The target is UPF0235 protein DRP63_05390 from a Planctomycetota bacterium.

Target sequence: MVEIERTSDGAAIVPLLVRAGSRKTRVVGEKNGRLLVEVREKAEGERANNALIRLLAKTFRLPEDGVRIVNGLHSKRKRVLIRLAPTSVAEMLTDLIGQRE

Starting nanobody, numbered sequentially along its chain: QVQLVESGGGLVRPGGSLRLSCAASGSKGRFYSMGWYRQAPGKQRELVARIFGNVVTFYADSVKGRFTISRDNAKNAVYLQMNSLKPEDTAVYYCNAELKLGGWVSYWGQGTQVTVSS

Computed backbone of the complex, before any changes:
Amino acid sequence: MVEIERTSDGAAIVPLLVRAGSRKTRVVGEKNGRLLVEVREKAEGERANNALIRLLAKTFRLPEDGVRIVNGLHSKRKRVLIRLAPTSVAEMLTDLIGQRE
Amino acid sequence: QVQLVESGGGLVRPGGSLRLSCAASGSKGRFYSMGWYRQAPGKQRELVARIFGNVVTFYADSVKGRFTISRDNAKNAVYLQMNSLKPEDTAVYYCNAELKLGGWVSYWGQGTQVTVSS
Repeated sequence: MVEIERTSDGAAIVPLLVRAGSRKTRVVGEKNGRLLVEVREKAEGERANNALIRLLAKTFRLPEDGVRIVNGLHSKRKRVLIRLAPTSVAEMLTDLIGQRE
Repeated sequence: QVQLVESGGGLVRPGGSLRLSCAASGSKGRFYSMGWYRQAPGKQRELVARIFGNVVTFYADSVKGRFTISRDNAKNAVYLQMNSLKPEDTAVYYCNAELKLGGWVSYWGQGTQVTVSS
């Protein structure tokens, strides 16, 4: 399961697994305790990361500065800050990917 | 008609373990989410852990790495495995479950006492 963490100022941290160079840019589901996300952009530093930030900002209905990669900038395994309460993020992810059981 | 019944509380020494259980009756569907809250004397009730569907978990910082939440959807039950217990974990632990019925409907158990003391 995806374990969401809380920052000291009340934001959510979501563990991600990112597949770059995919056919679609989308949130896929859960894999190995991480939110699996695909982006079309290749794993060329800022391109894939920028696409990821735009996708997540749209998904959570936030401006782009409400989404920040806090760990794993050059890794497929990332930790991403979402500027919403952890329980709100949990509910939005559950609605997005939890119906696939 | 929905009733939540907690069990597994008790007295334990620091460093010990307890497993809390909460079973629901009277519900015909699966809960959207289930979780555990606790209230120590003189303090407000706080969220300890919550599980959403079978996909997402959340833990309070004070219990992360020591407590594990799980659920059994067939039994409409939620569990809290509590390891490395500290005196600060002493509280009444409450089960909570939520259904999505056009709006949110929330149910609470009566609570089970957990005491961590030398």

All structures and binding effects described here are computed, and none has been measured.

## Design 1: K100I

Q: What does K100I do to the starting nanobody, the initial baseline?

A: The predicted effect is strongly negative. In the baseline, K100 in the binder's CDR3 forms a salt bridge with the target's D95. Isoleucine cannot pair with that acid, and the complex can no longer be modelled reliably, which suggests that positive charge matters here.

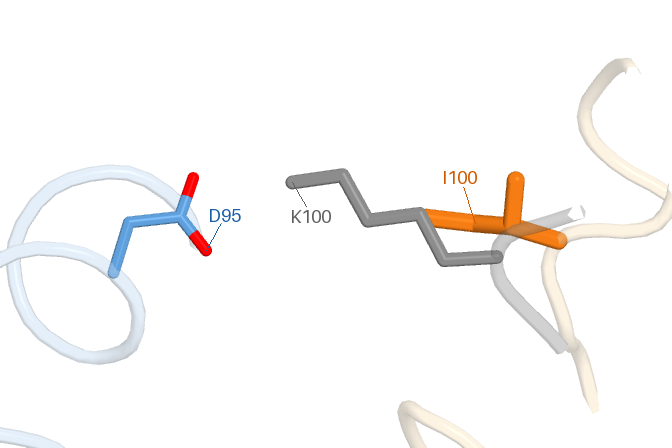
K100I near target D95, with the old side chain gray, the new one orange and target residues blue. Only one of the repeated predictions is pictured each time, with dashes for its possible hydrogen bonds; the text counts only contacts that most of the models share.

## Design 2: F52S

Q: How does F52S in CDR2 fare?

A: It has a large negative predicted effect. The binder's F52 lies against T87, A90, E91 and T94 on a target helix. Serine is small and polar, so it probably leaves that surface uncovered, and no convincing bound arrangement emerges.

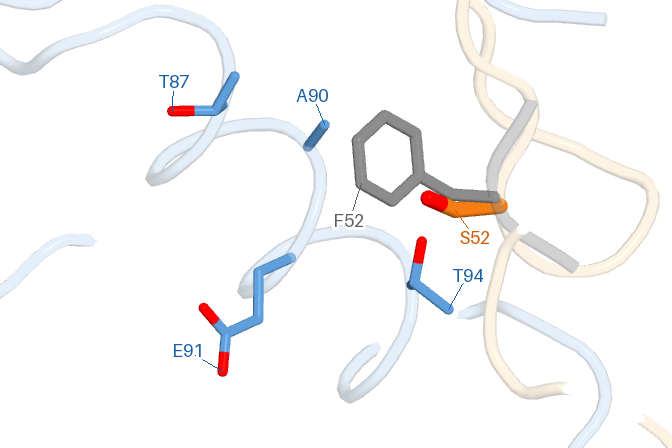
F52S beside target T87, A90, E91 and T94.

## Design 3: I51M/F52L

Q: What happens with I51M/F52L?

A: The predicted effect is strongly negative, and the binder's placement becomes uncertain. In the baseline, its I51 touches the target's M1 while F52 covers the helix. Both replacements are hydrophobic, but leucine lacks the broad, flat face of a ring. That may be the cause, though methionine could contribute too.

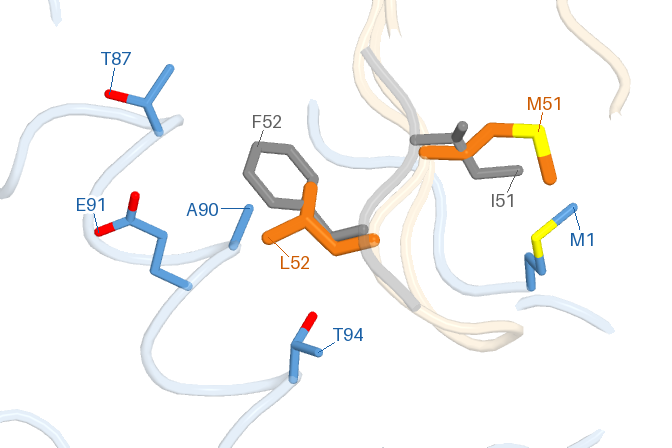
I51M/F52L with target M1, T87, A90, E91 and T94.

## Design 4: R30N/V56S/F58W

Q: How does R30N/V56S/F58W compare with the baseline?

A: Its predicted effect is heavily negative. The binder's R30, in CDR1, only grazes target E101, whereas in CDR2 V56 rests on target I4 and A90, and F58 on R6 and P86. Serine gives up nonpolar surface and tryptophan may be too bulky. With no dependable model of the complex, these explanations cannot be separated.

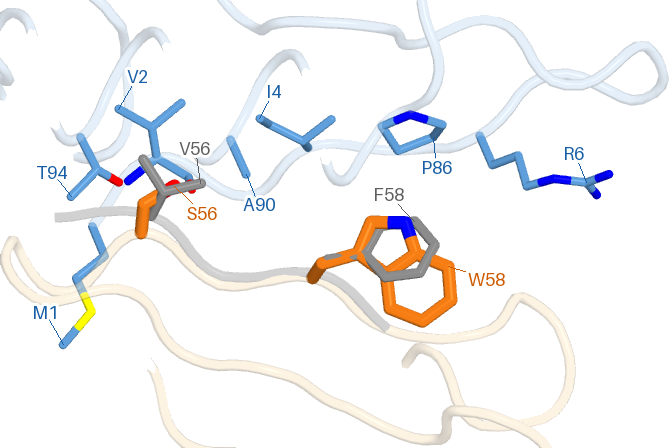
V56S/F58W laid onto the baseline pose, near target I4, R6, P86 and A90.

## Design 5: Y32T

Q: What follows from Y32T in CDR1?

A: The predicted effect is negative. The binder's Y32 leans on target T94 and D95, and hydrogen bonds to D95 and the backbone of E91. Threonine keeps a hydroxyl but appears too short to reach, making no lasting contact. The salt bridge from binder K100 to D95 also disappears, so the ring may help hold this region in place.

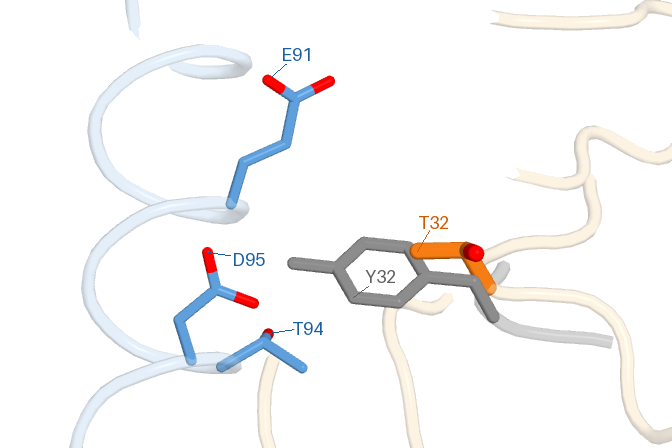
Y32T facing target E91, T94 and D95.

## Design 6: R30G/Y59E/K100R

Q: What is the result of R30G/Y59E/K100R?

A: A large negative effect is predicted, with no trustworthy binding position. Arginine preserves the charge that binder K100 offered target D95, and glycine removes only a marginal contact with target E101. Y59E, however, puts an acid in CDR2 where tyrosine lay against the target's E3. Repulsion is plausible, but this design does not isolate it.

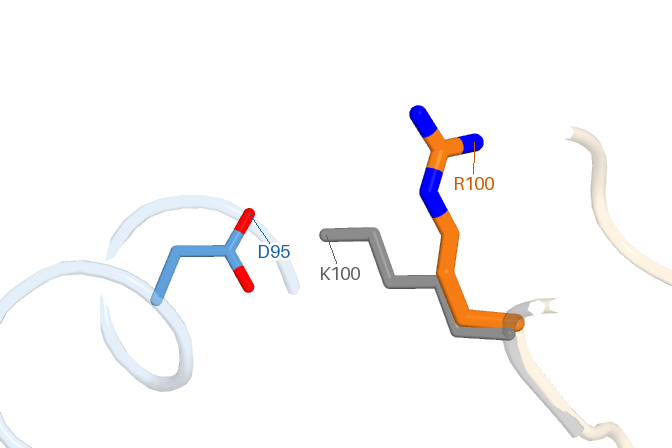
K100R laid onto the baseline pose beside target D95.

## Design 7: F52V

Q: What does F52V do?

A: The predicted effect is sharply negative, and the binder has no well-defined place on the target. Valine is hydrophobic, but it probably cannot span the helix from T87 to T94 as phenylalanine does. Together with the serine and leucine variants, this suggests that binder position 52 needs size and shape as well as nonpolar character.

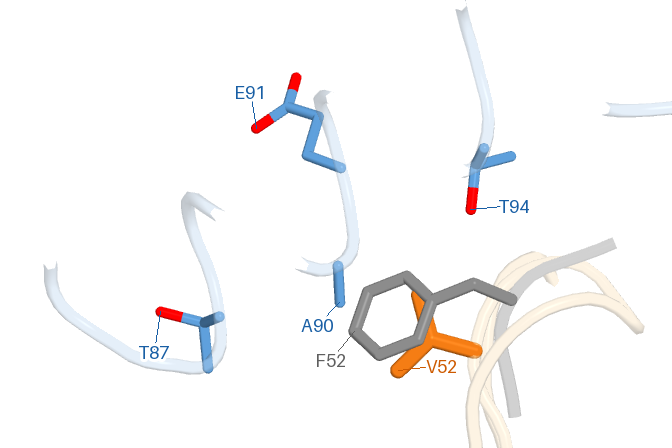
F52V against target T87, A90, E91 and T94.

## Design 8: Y32F/T57N/Y59L

Q: How does Y32F/T57N/Y59L turn out?

A: Its predicted effect is strongly negative, leaving the complex unresolved. Y32F removes the binder hydroxyl facing target E91 and D95, and Y59L removes the ring beside target E3. The binder's T57 touches target M1 and pairs its backbone with V2 and I4. Asparagine favors strand geometry less than threonine and might disturb that pairing, but no mutation can be singled out.

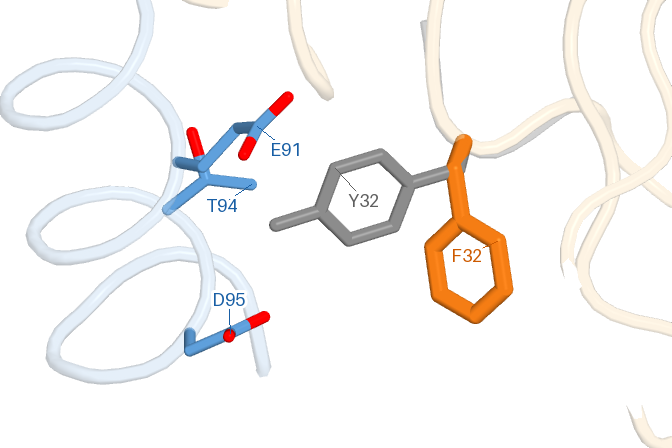
Y32F laid onto the baseline pose near target E91, T94 and D95.

## Design 9: V56I

Q: What comes of V56I in CDR2?

A: The predicted effect is positive, and this becomes the baseline. Isoleucine keeps valine's contacts with target I4 and A90 and also reaches L93. Its extra carbon appears to fill more of the hydrophobic space between the target's strand and helix. Nearby, binder V55 trades target I97 for E30, and binder F52 loses contact with T94.

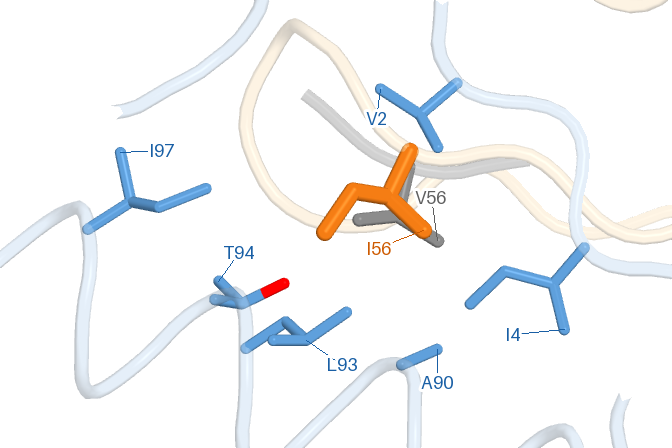
V56I among target V2, I4, A90, L93, T94 and I97.

## Design 10: G29Y/F58I/V105I

Q: With V56I in place, how does G29Y/F58I/V105I perform?

A: It has a positive predicted effect, so all three mutations join the baseline. Binder positions 29 in CDR1 and 105 in CDR3 make no lasting target contact before or after. At 58, isoleucine keeps target P86 but gives up R6. A branched side chain may suit the binder's strand, but the contacts do not explain the gain.

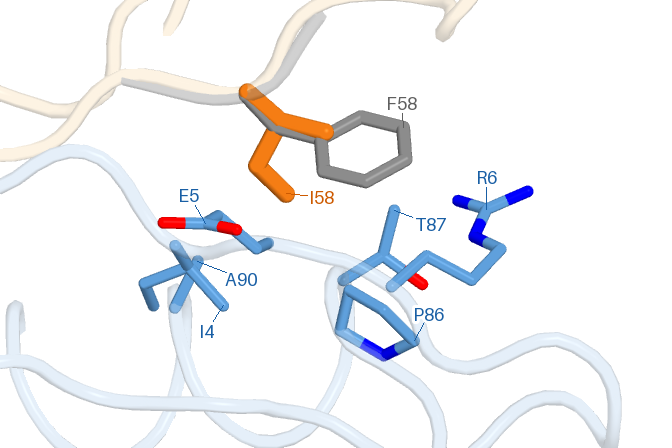
F58I near target I4, R6, P86, T87 and A90.

## Design 11: K100R/W104R

Q: What does K100R/W104R in CDR3 do?

A: The predicted effect is positive, and the pair is carried into the baseline. Binder position 100 switches its salt bridge from target D95 to E91. At 104, tryptophan only rested against E91, whereas arginine forms a salt bridge with it. Binder I56 also gains target T94, and I58 gains A90.

The added positive charge probably suits this acidic patch, especially as the binder's own E98 sits close to E91. Neither arginine can be credited alone, but K100R is evidently compatible with a favorable prediction, despite design 6.

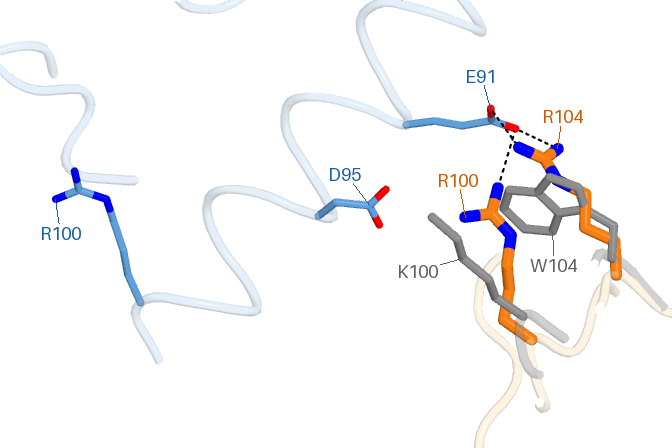
Binder mutations K100R/W104R with the target's E91, D95 and R100.

## Design 12: F52V/I58E

Q: How does the new baseline respond to F52V/I58E?

A: The predicted effect is strongly negative, with no credible bound model. Binder F52 and I58 together cover the target helix from P86 to T94. Valine shrinks that cover, and glutamate brings charge to a largely nonpolar surface. F52V was already damaging alone, so this design says little about I58E.

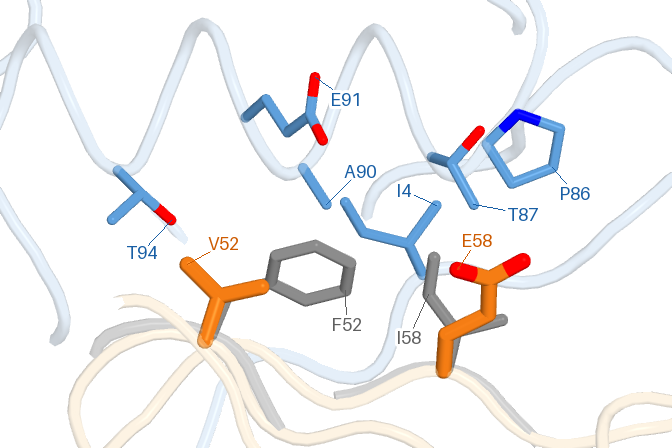
F52V/I58E laid onto the baseline pose, near target P86, T87, A90, E91 and T94.

## Design 13: Y32W/V55L

Q: What is the outcome of Y32W/V55L?

A: The predicted effect is about neutral, and the baseline stays. Tryptophan at binder position 32 still lies on target E91 and T94 but loses tyrosine's hydrogen bonds and its contact with D95. Leucine at 55 keeps the backbone bond to target V2 and the contact with E30, and adds L93 and I97. Meanwhile, binder I56 loses T94 and I58 loses A90, so gains and losses may cancel.

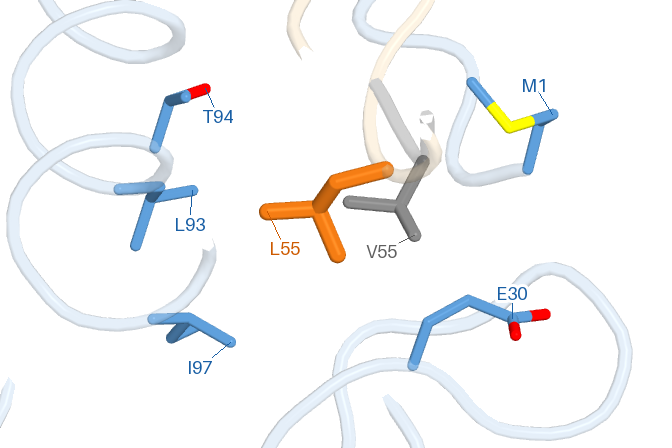
V55L with target M1, E30, L93, T94 and I97.

## Design 14: I58E

Q: What does I58E do by itself?

A: Its predicted effect is large and negative, and the binder cannot be placed with confidence even with F52 intact. Binder I58 sits on target P86, T87 and A90, which offer no positive charge. Glutamate would probably have to shed water there without compensation, while giving up isoleucine's hydrophobic contact.

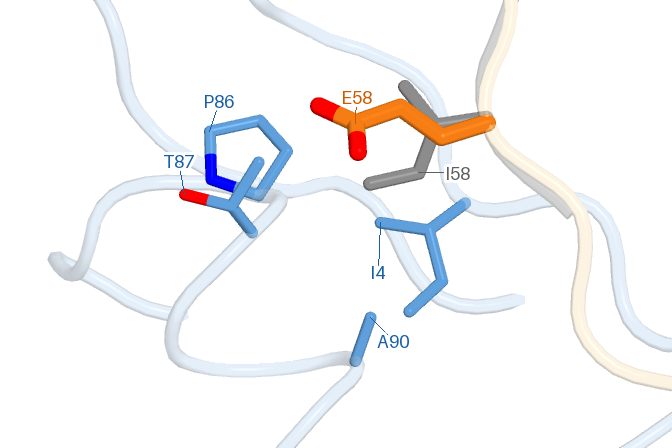
I58E laid onto the baseline pose beside target I4, P86, T87 and A90.

## Design 15: K28G/Y32F/L101R

Q: How does K28G/Y32F/L101R compare?

A: The predicted effect is essentially neutral, so the mutations are not kept. Binder positions 28 and 101 have no persistent target contact either way. Phenylalanine at 32 loses the hydrogen bonds but stays against target E91, T94 and D95, while binder I56 and I58 lose T94 and A90, respectively. The ring seems to matter more than its hydroxyl, making Y32F a less likely cause of the result in design 8.

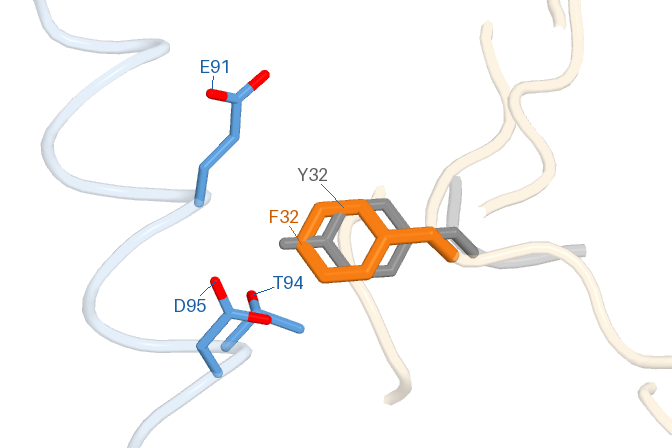
Y32F against target E91, T94 and D95.

## Design 16: Y32L/I56V/R104F

Q: What happens with Y32L/I56V/R104F?

A: A negative effect is predicted, and the baseline is unchanged. In the binder, leucine at 32 retains only target E91, valine at 56 loses L93 and T94, and phenylalanine at 104 touches E91 without a salt bridge. Neighboring contacts shift too, including the loss of target T94 by binder F52. Reduced packing and lost charge pairing could both contribute.

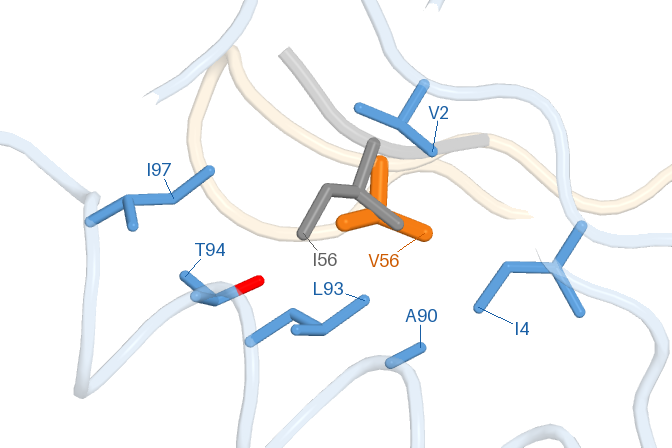
I56V among target V2, I4, A90, L93, T94 and I97.

## Design 17: N54F/T57G/R100G

Q: How does N54F/T57G/R100G fare?

A: The predicted effect is negative, so it is set aside. Binder position 54, which only brushed target M1, now makes a backbone hydrogen bond to Q99. Glycine at 57 keeps the backbone pairing with target V2 and I4 but loses M1, which binder Y59 and I69 now touch. Glycine at 100 gives up the salt bridge to target E91. That lost charge, or greater backbone flexibility, may outweigh the new contacts.

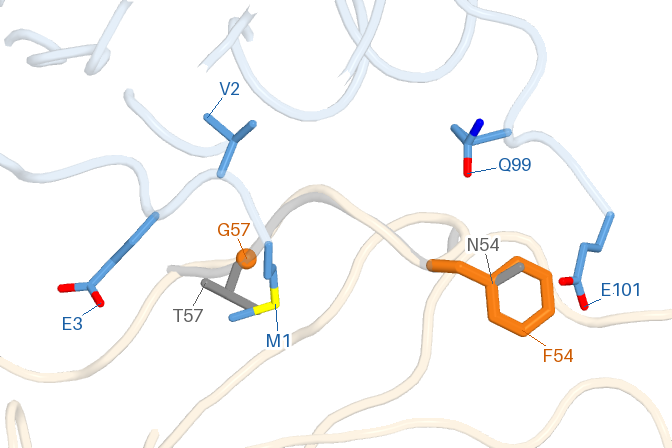
N54F/T57G with target M1, V2, E3, Q99 and E101.

## Design 18: Y59R

Q: What does Y59R in CDR2 change?

A: The predicted effect is roughly neutral, and the baseline keeps its tyrosine. Arginine still lies against target E3 and adds a salt bridge to it. However, binder I56 loses target T94, and framework residue K64 no longer packs against target E5. These losses, or screening by water, may offset the new charge pair.

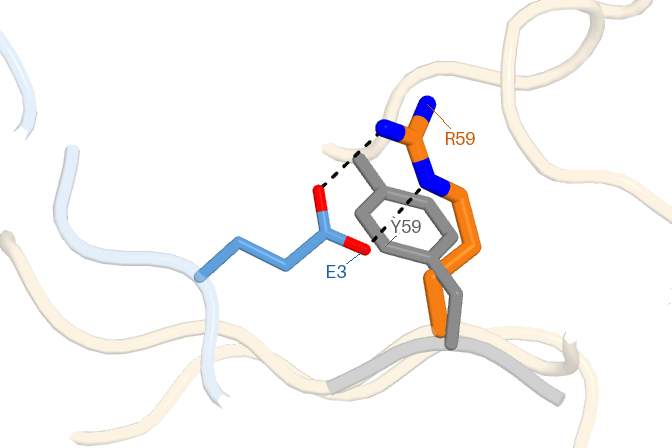
Y59R beside target E3.

## What the target wants

The best overall is design 11, which carries G29Y/V56I/F58I/K100R/W104R/V105I. Relative to the start, the predicted effect is strongly positive, and the interface is modelled with confidence.

Its sequence: QVQLVESGGGLVRPGGSLRLSCAASGSKYRFYSMGWYRQAPGKQRELVARIFGNVITIYADSVKGRFTISRDNAKNAVYLQMNSLKPEDTAVYYCNAELRLGGRISYWGQGTQVTVSS

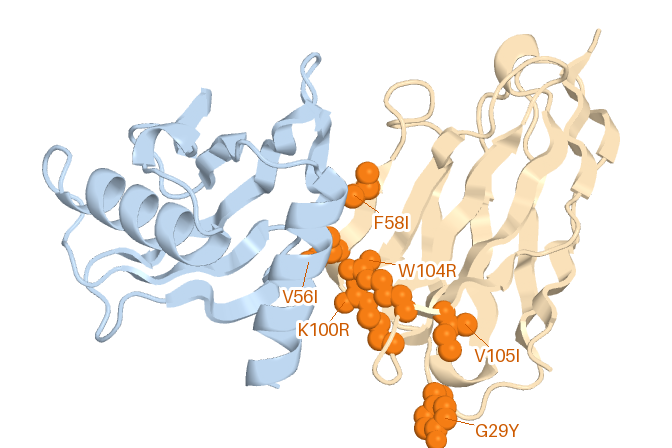
The final complex, with the target pale blue, the binder pale orange and side chains that differ from the start as orange spheres.

The predictions favor a CDR2 that pairs its backbone, at binder positions 55 and 57, with the target strand at V2 and I4 while covering the adjacent helix with hydrophobic side chains. They favor phenylalanine at binder position 52, isoleucine at 56 reaching toward target L93, and a nonpolar residue such as isoleucine at 58 over target P86.

Around the target's acidic E91 and D95, they favor an aromatic ring at binder position 32 and positive charge in CDR3, best supplied here by arginines at 100 and 104 together. Along the target strand, binder K64 pairs with E5, and either tyrosine or arginine at 59 suits E3.

The predictions argue against shrinking binder position 52 or 32, placing an acid at 58, or removing the charge at 100. An acid at 59 and serine at 56 are also suspect, though both appear only alongside other mutations.